# Mutating a nanobody against a SmpA/OmlA domain lipoprotein

The starting design was a nanobody (VHH) modelled against a SmpA/OmlA domain-containing lipoprotein from Eubacteriales.

Target sequence, which may be one domain of the protein: MSWIKRHKKLALFLALALIFLGWWWQRSQFTPERWAARPGERHHIVDDLLTQYGGLKGMSQEEVVSLLGPDTDGDQREERLTPGGPEARELLAYPIGSYGLGWGYLFVYLEDGAVTESRIYVD

Starting nanobody: QVQLQESGGGVVGPGGSLRLACAFSGRISDRTVFAWFRQTPGEERDFVAAIYVSSDYTSYGDFVEGRFTITRDNAKNTVNLQMNFLKPEDTADYYCAAIEFRRGGPPKEYWGQGTQVTVSS

Predicted structure:
């Protein structure tokens, strides 16, 4: 009993630390809702996305768009397909927000209807 | 194993409405996404809508422009697509899918046989 009372401050501190770590950990976790709601803040959760879903490898295009929504940067800027991605690969591109001094993107490369590679590109 | 059966397709005039239903059977995990896709002959499938089992969050393809609504009915084990203000461009076969995402493995994907929607001009 006496030992427990003397360590009350330590127990409270550890409980508060666990609450803070839980809050911090939850804010970095990918959910489809977080991905969709704030495209400019995807850089906070994209690493967890890739960890949770194995870099998206082997997913069909239908599986990716069902998880992440339609790619929102399907514009005519084919240059994003070129710098490490050879011609002829299908690409889904998702903006992930400001990243350092540039703009971040998640590029999802598909071959024969399946994801072969995902990578983060900073423009 | 999940089985899916679509219903509710048919023929309507421009500006009309249809309600598609996707009846599912089998075990559904919290990591499952139900989705609707559509396809016209000779074209790739287009994403129409998705609903997440864990949160009921919804996502739509750009062409939907607020005209369609996906919902889940847990009592009837259906995923429904309410389609309003239909245009001839919406004419297609509509497919329901269930995609079960798994940690550390590839997703499991289940498809229905499709239901035809025709918007006559």
């Amino acid at each position: 009993m006496s030992w427990i009372k003397r360590h009350k401050k330590l127990a409270l501190f550890l409980a508060l630390a666990l609450i803070f770590l839980g809050w911090w950990w939850q804010r970095s976790q990918f959910t489809p809702e977080r991905w969709a709601a704030r495209p400019g803040e995807r850089h906070h959760i994209v690493d967890d996305l890739l960890t949770q879903y194995g870099g998206l490898k082997g997913m069909s295009q239908e599986e990716v768009v069902s998880l992440l929504g339609p790619d929102t940067d399907g514009d005519q800027r084919e240059e994003r397909l070129t710098p490490g991605g050879p011609e002829a690969r299908e690409l889904l591109a998702y903006p992930i927000g400001s990243y350092g001094l540039g703009w971040g993107y998640l590029f999802v490369y598909l071959e024969d209807g399946a994801v072969t590679e995902s990578r983060i590109y900073v423009d | 194993q999940v089985q899916l059966q679509e219903s509710g397709g048919g023929v309507v005039g421009p500006g009309g409405s249809l309600r598609l239903a996707c009846a599912f059977s089998g075990r559904i995990s919290d990591r499952t996404v139900f989705a609707w896709f559509r396809q016209t002959p000779g074209e790739e499938r287009d994403f129409v809508a998705a609903i997440y089992v864990s949160s009921d969050y919804t996502s739509y393809g750009d062409f939907v422009e607020g005209r369609f609504t996906i919902t889940r009915d847990n009592a009837k084990n259906t995923v429904n697509l309410q389609m309003n203000f239909l245009k001839p461009e919406d004419t297609a076969d509509y497919y329901c899918a269930a995609i079960e995402f798994r940690r550390g493995g590839p997703p499991k994907e289940y498809w229905g046989q499709g239901t035809q929607v025709t918007v006559s001009s």

All structures and outcomes here were computed rather than measured, with each mutation judged by how a structure prediction model rated the interface. Residues are numbered sequentially along each chain, without an antibody numbering scheme.

The nanobody sat across the target helix that carries E62, E63, V65, S66 and L67. From CDR3, I99, P107 and E109 gathered around target E63, while F101 lay against target Y53, M59, E63 and L67. The framework aromatics F37, F47 and W111 together covered target E62, V65 and P70. In CDR2, Y52 and Y57 reached a second target helix at P32, E33 and A36. In CDR1, V33 rested on target S66, and R31 hydrogen-bonded to target Q52.

Each mutant was made from the best design so far and compared with it. All mutations were in the nanobody.

## A35→S

A35→S, in CDR1, was expected to hurt badly and was not kept. Alanine had only grazed target S66, yet with serine the nanobody could no longer be placed confidently on the target. So faint a contact does not explain the loss, although a hydroxyl can be costly in a tight space with no hydrogen-bond partner.

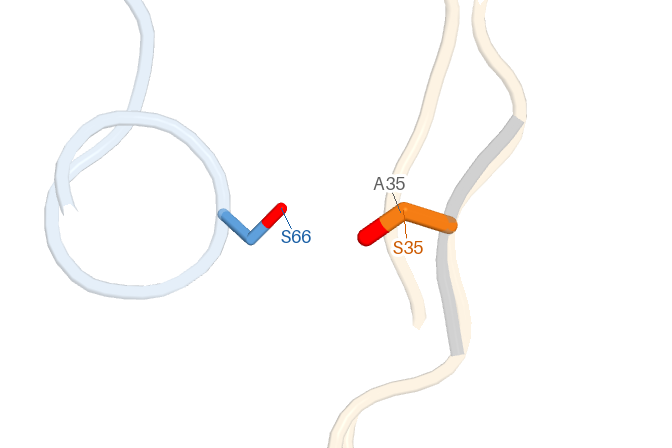
A35→S is overlaid on the earlier pose, with the old side chain in gray, the new one in orange and target S66 in blue. The close-ups each come from a single predicted structure, whose polar contacts are dashed; only those that persist from model to model count as bonds in the text.

## I99→V

The CDR3 mutation I99→V was also expected to hurt severely. Isoleucine had packed against target E63, whereas the valine mutant had no reliable pose. Glutamate offers a nonpolar stem beneath its charged tip, and valine, one carbon smaller than isoleucine, may have been too short to cover it. The starting design was retained.

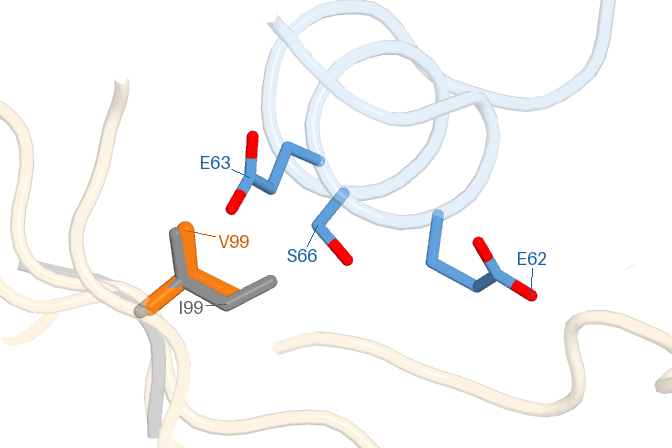
I99→V is superimposed on the earlier pose beside target E62, E63 and S66.

## I99→R

With I99→R, the expected harm was again large, so isoleucine stayed. Arginine might seem a natural partner for target E63, but the old packing gave way to an uncertain placement. The site probably needed a well-fitting nonpolar surface more than an opposite charge on a long, flexible chain.

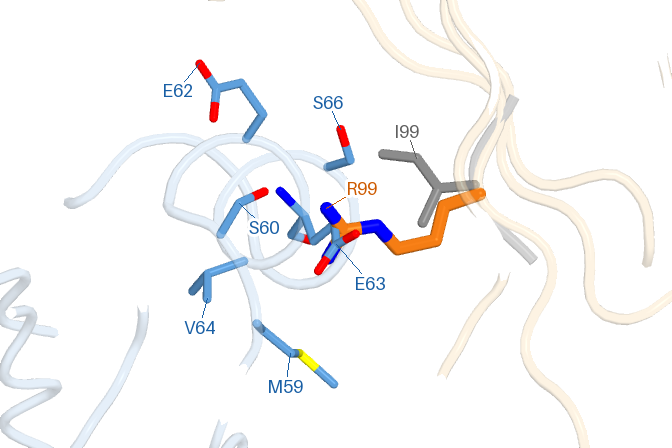
I99→R is laid onto the earlier pose among target M59, S60, E62, E63, V64 and S66.

## Y52→H

Y52→H, in CDR2, was expected to help, and this mutant became the best design so far. Tyrosine had packed against target P32 and L67 and hydrogen-bonded to the backbone of target S66 and L67. Histidine kept the packing and the bond to S66 but gave up the bond to L67. Elsewhere, nanobody R31 lost its hydrogen bond to target Q52.

The contacts alone therefore do not explain the gain. One possibility is that the smaller ring fitted more comfortably between the two helices while still offering a flat face and a polar group.

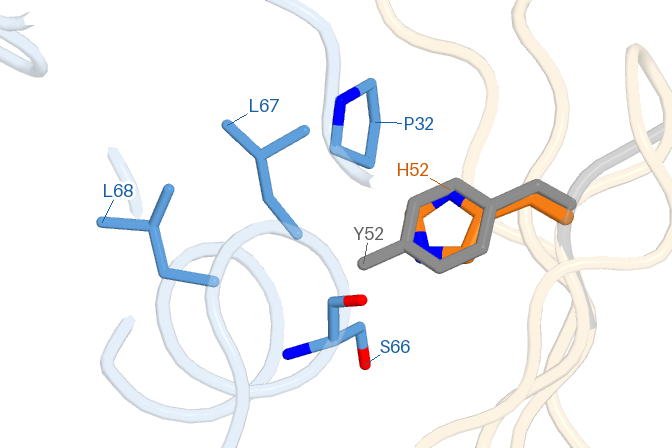
Y52→H is shown with target P32, S66, L67 and L68.

## H52→M

Changing the same position again, H52→M, was expected to hurt greatly, and H52 was carried forward. Histidine had lain against target P32 and L67 while bonding to the S66 backbone, but methionine yielded no convincing complex. It lacks both the rigid ring and the side-chain hydrogen-bond donor that histidine and tyrosine share, and either might have mattered.

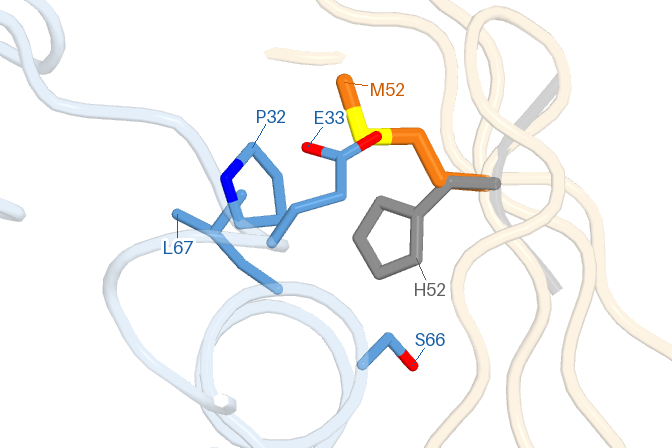
H52→M is overlaid on the earlier pose near target P32, E33, S66 and L67.

## H52→N, S54→T and I99→H

Together, H52→N and S54→T in CDR2 and I99→H in CDR3 were expected to hurt substantially, and none was kept. Asparagine removed the ring beside target P32 and L67, threonine added bulk where serine had just brushed target E33, and histidine replaced the hydrocarbon against target E63 with a polar ring. With no dependable pose and no mutation tested alone, the loss could not be assigned to any one of them.

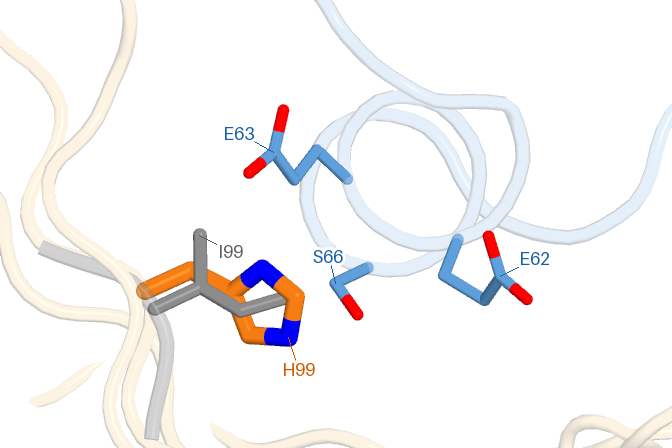
I99→H is shown with target E62, E63 and S66.

## P106→V

The CDR3 mutation P106→V was expected to help, and it joined H52 in the best design so far. Proline had made no consistent contact with the target, whereas valine settled against target G58. Glycine has no side chain, so a small nonpolar group can lie directly on its backbone.

Neighboring nanobody residues also engaged: R103 packed against target Q52, and G104 formed a backbone-to-backbone hydrogen bond with it. Removing proline's constraint may have let the loop adjust, spreading the benefit beyond the mutated residue.

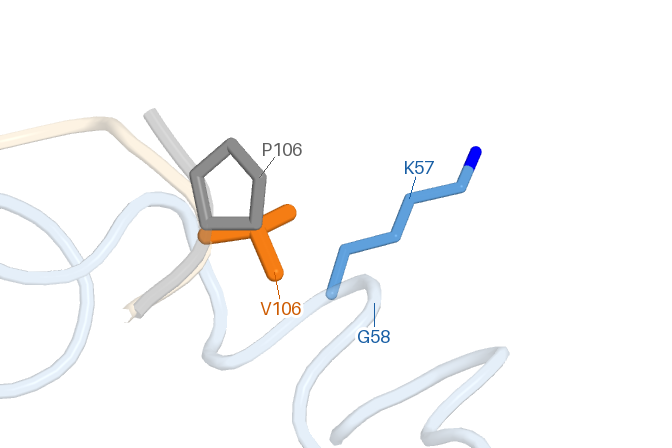
P106→V is shown beside target K57 and G58.

## S55→Y, Y57→E and R102→S

A mutant combining S55→Y and Y57→E in CDR2 with R102→S in CDR3 was expected to hurt the design sharply and was set aside. Beforehand, S55 had hydrogen-bonded to target E33, Y57 had covered target P32, E33 and A36, and R102 had only skimmed target Q52 and Y53. Afterward, no trustworthy arrangement emerged.

Glutamate at position 57 could have been repelled by target E33, and tyrosine at 55 could have crowded a site suited to serine. These effects were not separated from each other or from the loss of arginine.

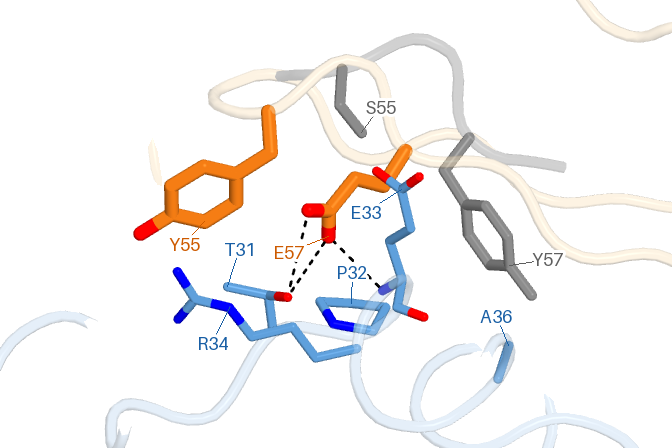
Y57→E and S55→Y are shown with target T31, P32, E33, R34 and A36.

## Y57→F

Y57→F was expected to hurt heavily, although it removed only a hydroxyl. Phenylalanine retained the ring that had covered target P32, E33 and A36, yet the mutant had no well-defined position on the target. Packing does not account for this, though the hydroxyl may have suited the polar surroundings of E33. Tyrosine stayed.

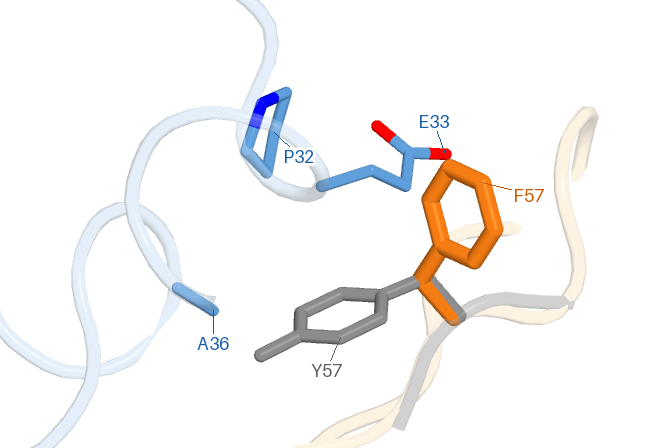
Y57→F is superimposed on the earlier pose against target P32, E33 and A36.

## E109→N

Little difference was expected from E109→N in CDR3, and it was not adopted. Glutamate had hydrogen-bonded to target S60 and packed against target E63, bringing two negative charges close together. Neutral asparagine instead hydrogen-bonded to E63. The new bond and the relief from repulsion may have roughly balanced the contacts given up.

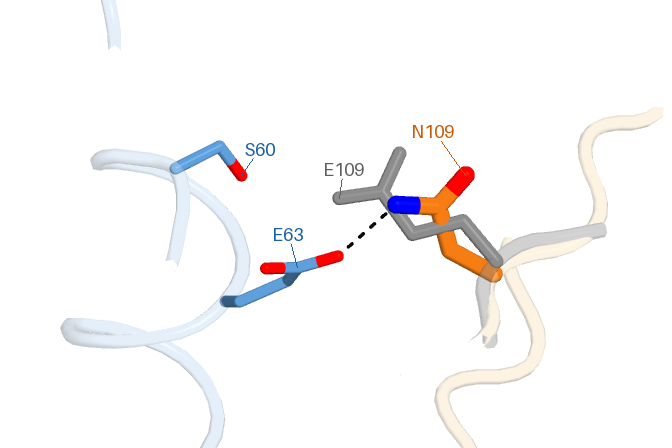
E109→N is shown with target S60 and E63.

## S59→M

In CDR2, S59→M was expected to hurt a great deal, so serine remained. It had made only glancing contact with target G69, and the methionine mutant could not be positioned with confidence. The longer side chain may have run into the target loop there, since a light contact does not guarantee spare room.

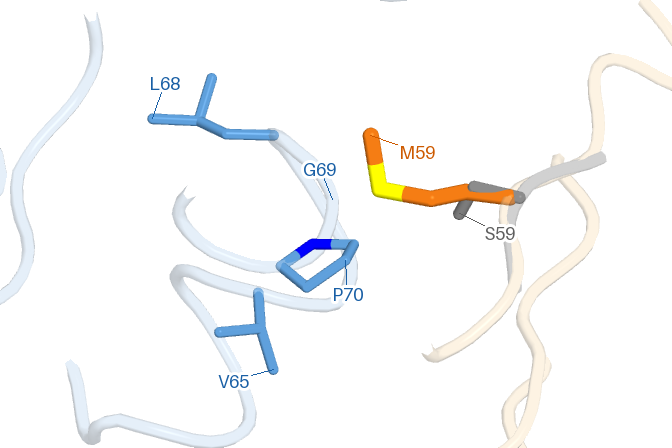
S59→M is laid onto the earlier pose near target V65, L68, G69 and P70.

## R31→E

The CDR1 charge reversal R31→E was expected to hurt severely and was discarded. In the best design so far, arginine hydrogen-bonded to target Y53, but with glutamate the pose became uncertain. The shorter side chain cannot donate hydrogen bonds as arginine does, and its negative charge was probably unwelcome on an already acidic target face.

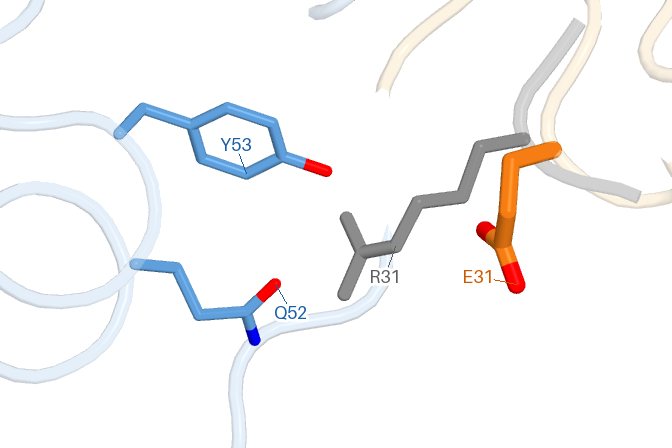
R31→E is overlaid on the earlier pose beside target Q52 and Y53.

## F101→K

Major harm was expected from F101→K in CDR3, and phenylalanine was kept. Its ring had lain in a largely hydrophobic patch formed by target Y53, M59, E63 and L67, whereas lysine gave no credible pose. Any attraction to E63 was presumably too small to repay losing the ring and burying a charge.

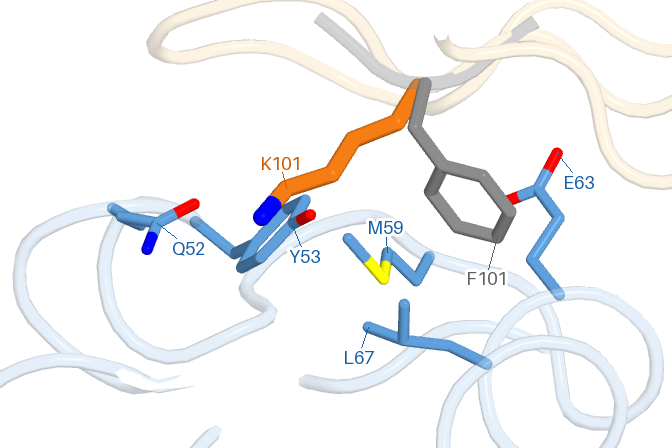
F101→K is superimposed on the earlier pose among target Q52, Y53, M59, E63 and L67.

## F101→V

F101→V, too, was expected to hurt badly, leaving the best design so far unchanged. Valine preserved the nonpolar character but produced no reliable complex. Taken with the lysine mutant, this suggested that spanning target Y53, M59, E63 and L67 required size, and perhaps a flat ring, as well as hydrophobicity.

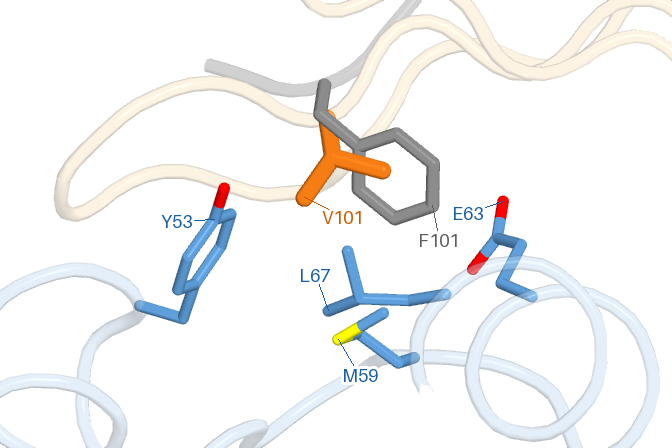
F101→V is shown with target Y53, M59, E63 and L67.

## V33→A, I99→F and E109→N

The combination of V33→A in CDR1 with I99→F and E109→N in CDR3 was expected to help, and all three were kept. Where isoleucine had packed against target E63, phenylalanine extended across E62, E63 and S66. Alanine at position 33 gave up valine's contact with target S66, while nanobody A50 gained one. N109 again hydrogen-bonded to target E63 in place of the close like charge.

Since E109→N alone had made little difference, the gain probably involved one or both of the other mutations, though neither was isolated. Shrinking residue 33 may have made room for the ring at 99. A preference for broad nonpolar packing there would also fit the losses with valine, arginine and the mutant containing H99.

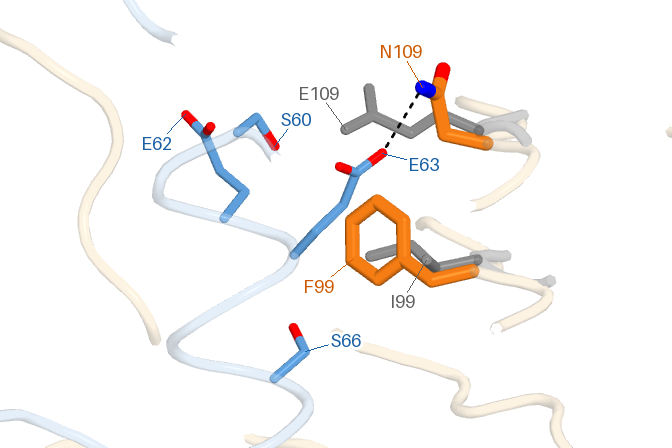
I99→F and E109→N are shown with target S60, E62, E63 and S66.

## The resulting design

The best design overall carried V33→A, Y52→H, I99→F, P106→V and E109→N. Together these were expected to help greatly relative to the start, and the interface was predicted with confidence.

Final nanobody: QVQLQESGGGVVGPGGSLRLACAFSGRISDRTAFAWFRQTPGEERDFVAAIHVSSDYTSYGDFVEGRFTITRDNAKNTVNLQMNFLKPEDTADYYCAAFEFRRGGVPKNYWGQGTQVTVSS

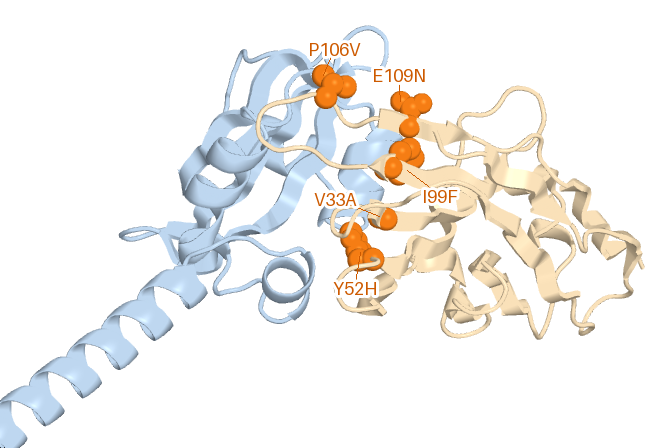
The final complex is shown with the target in pale blue, the nanobody in pale orange and the side chains that differ from the start as orange spheres.

## What this target wants from a binder

The predictions favored broad nonpolar coverage of the target helix from E62 to L67, despite its acidic residues. Nanobody F101 supplied a large ring for the patch around target Y53, M59 and L67, and F99, accompanied by a small A33, lay along the helix. Nanobody F37, F47, P107 and W111 completed this surface, although they were never varied.

Around that core, the favored nanobody had a compact hydrogen-bonding ring at 52, tyrosine at 57 against target P32, E33 and A36, and arginine at 31 for target Q52 and Y53. Its S55 bonded to target E33, and valine at 106 met target G58 as the adjoining loop engaged target Q52. Position 109 accepted either glutamate or asparagine.

The predictions disfavored smaller or positively charged side chains at nanobody positions 99 and 101, methionine at 52 or 59, and glutamate at 31. They also argued against treating a single hydroxyl as harmless, whether added at 35 or removed at 57.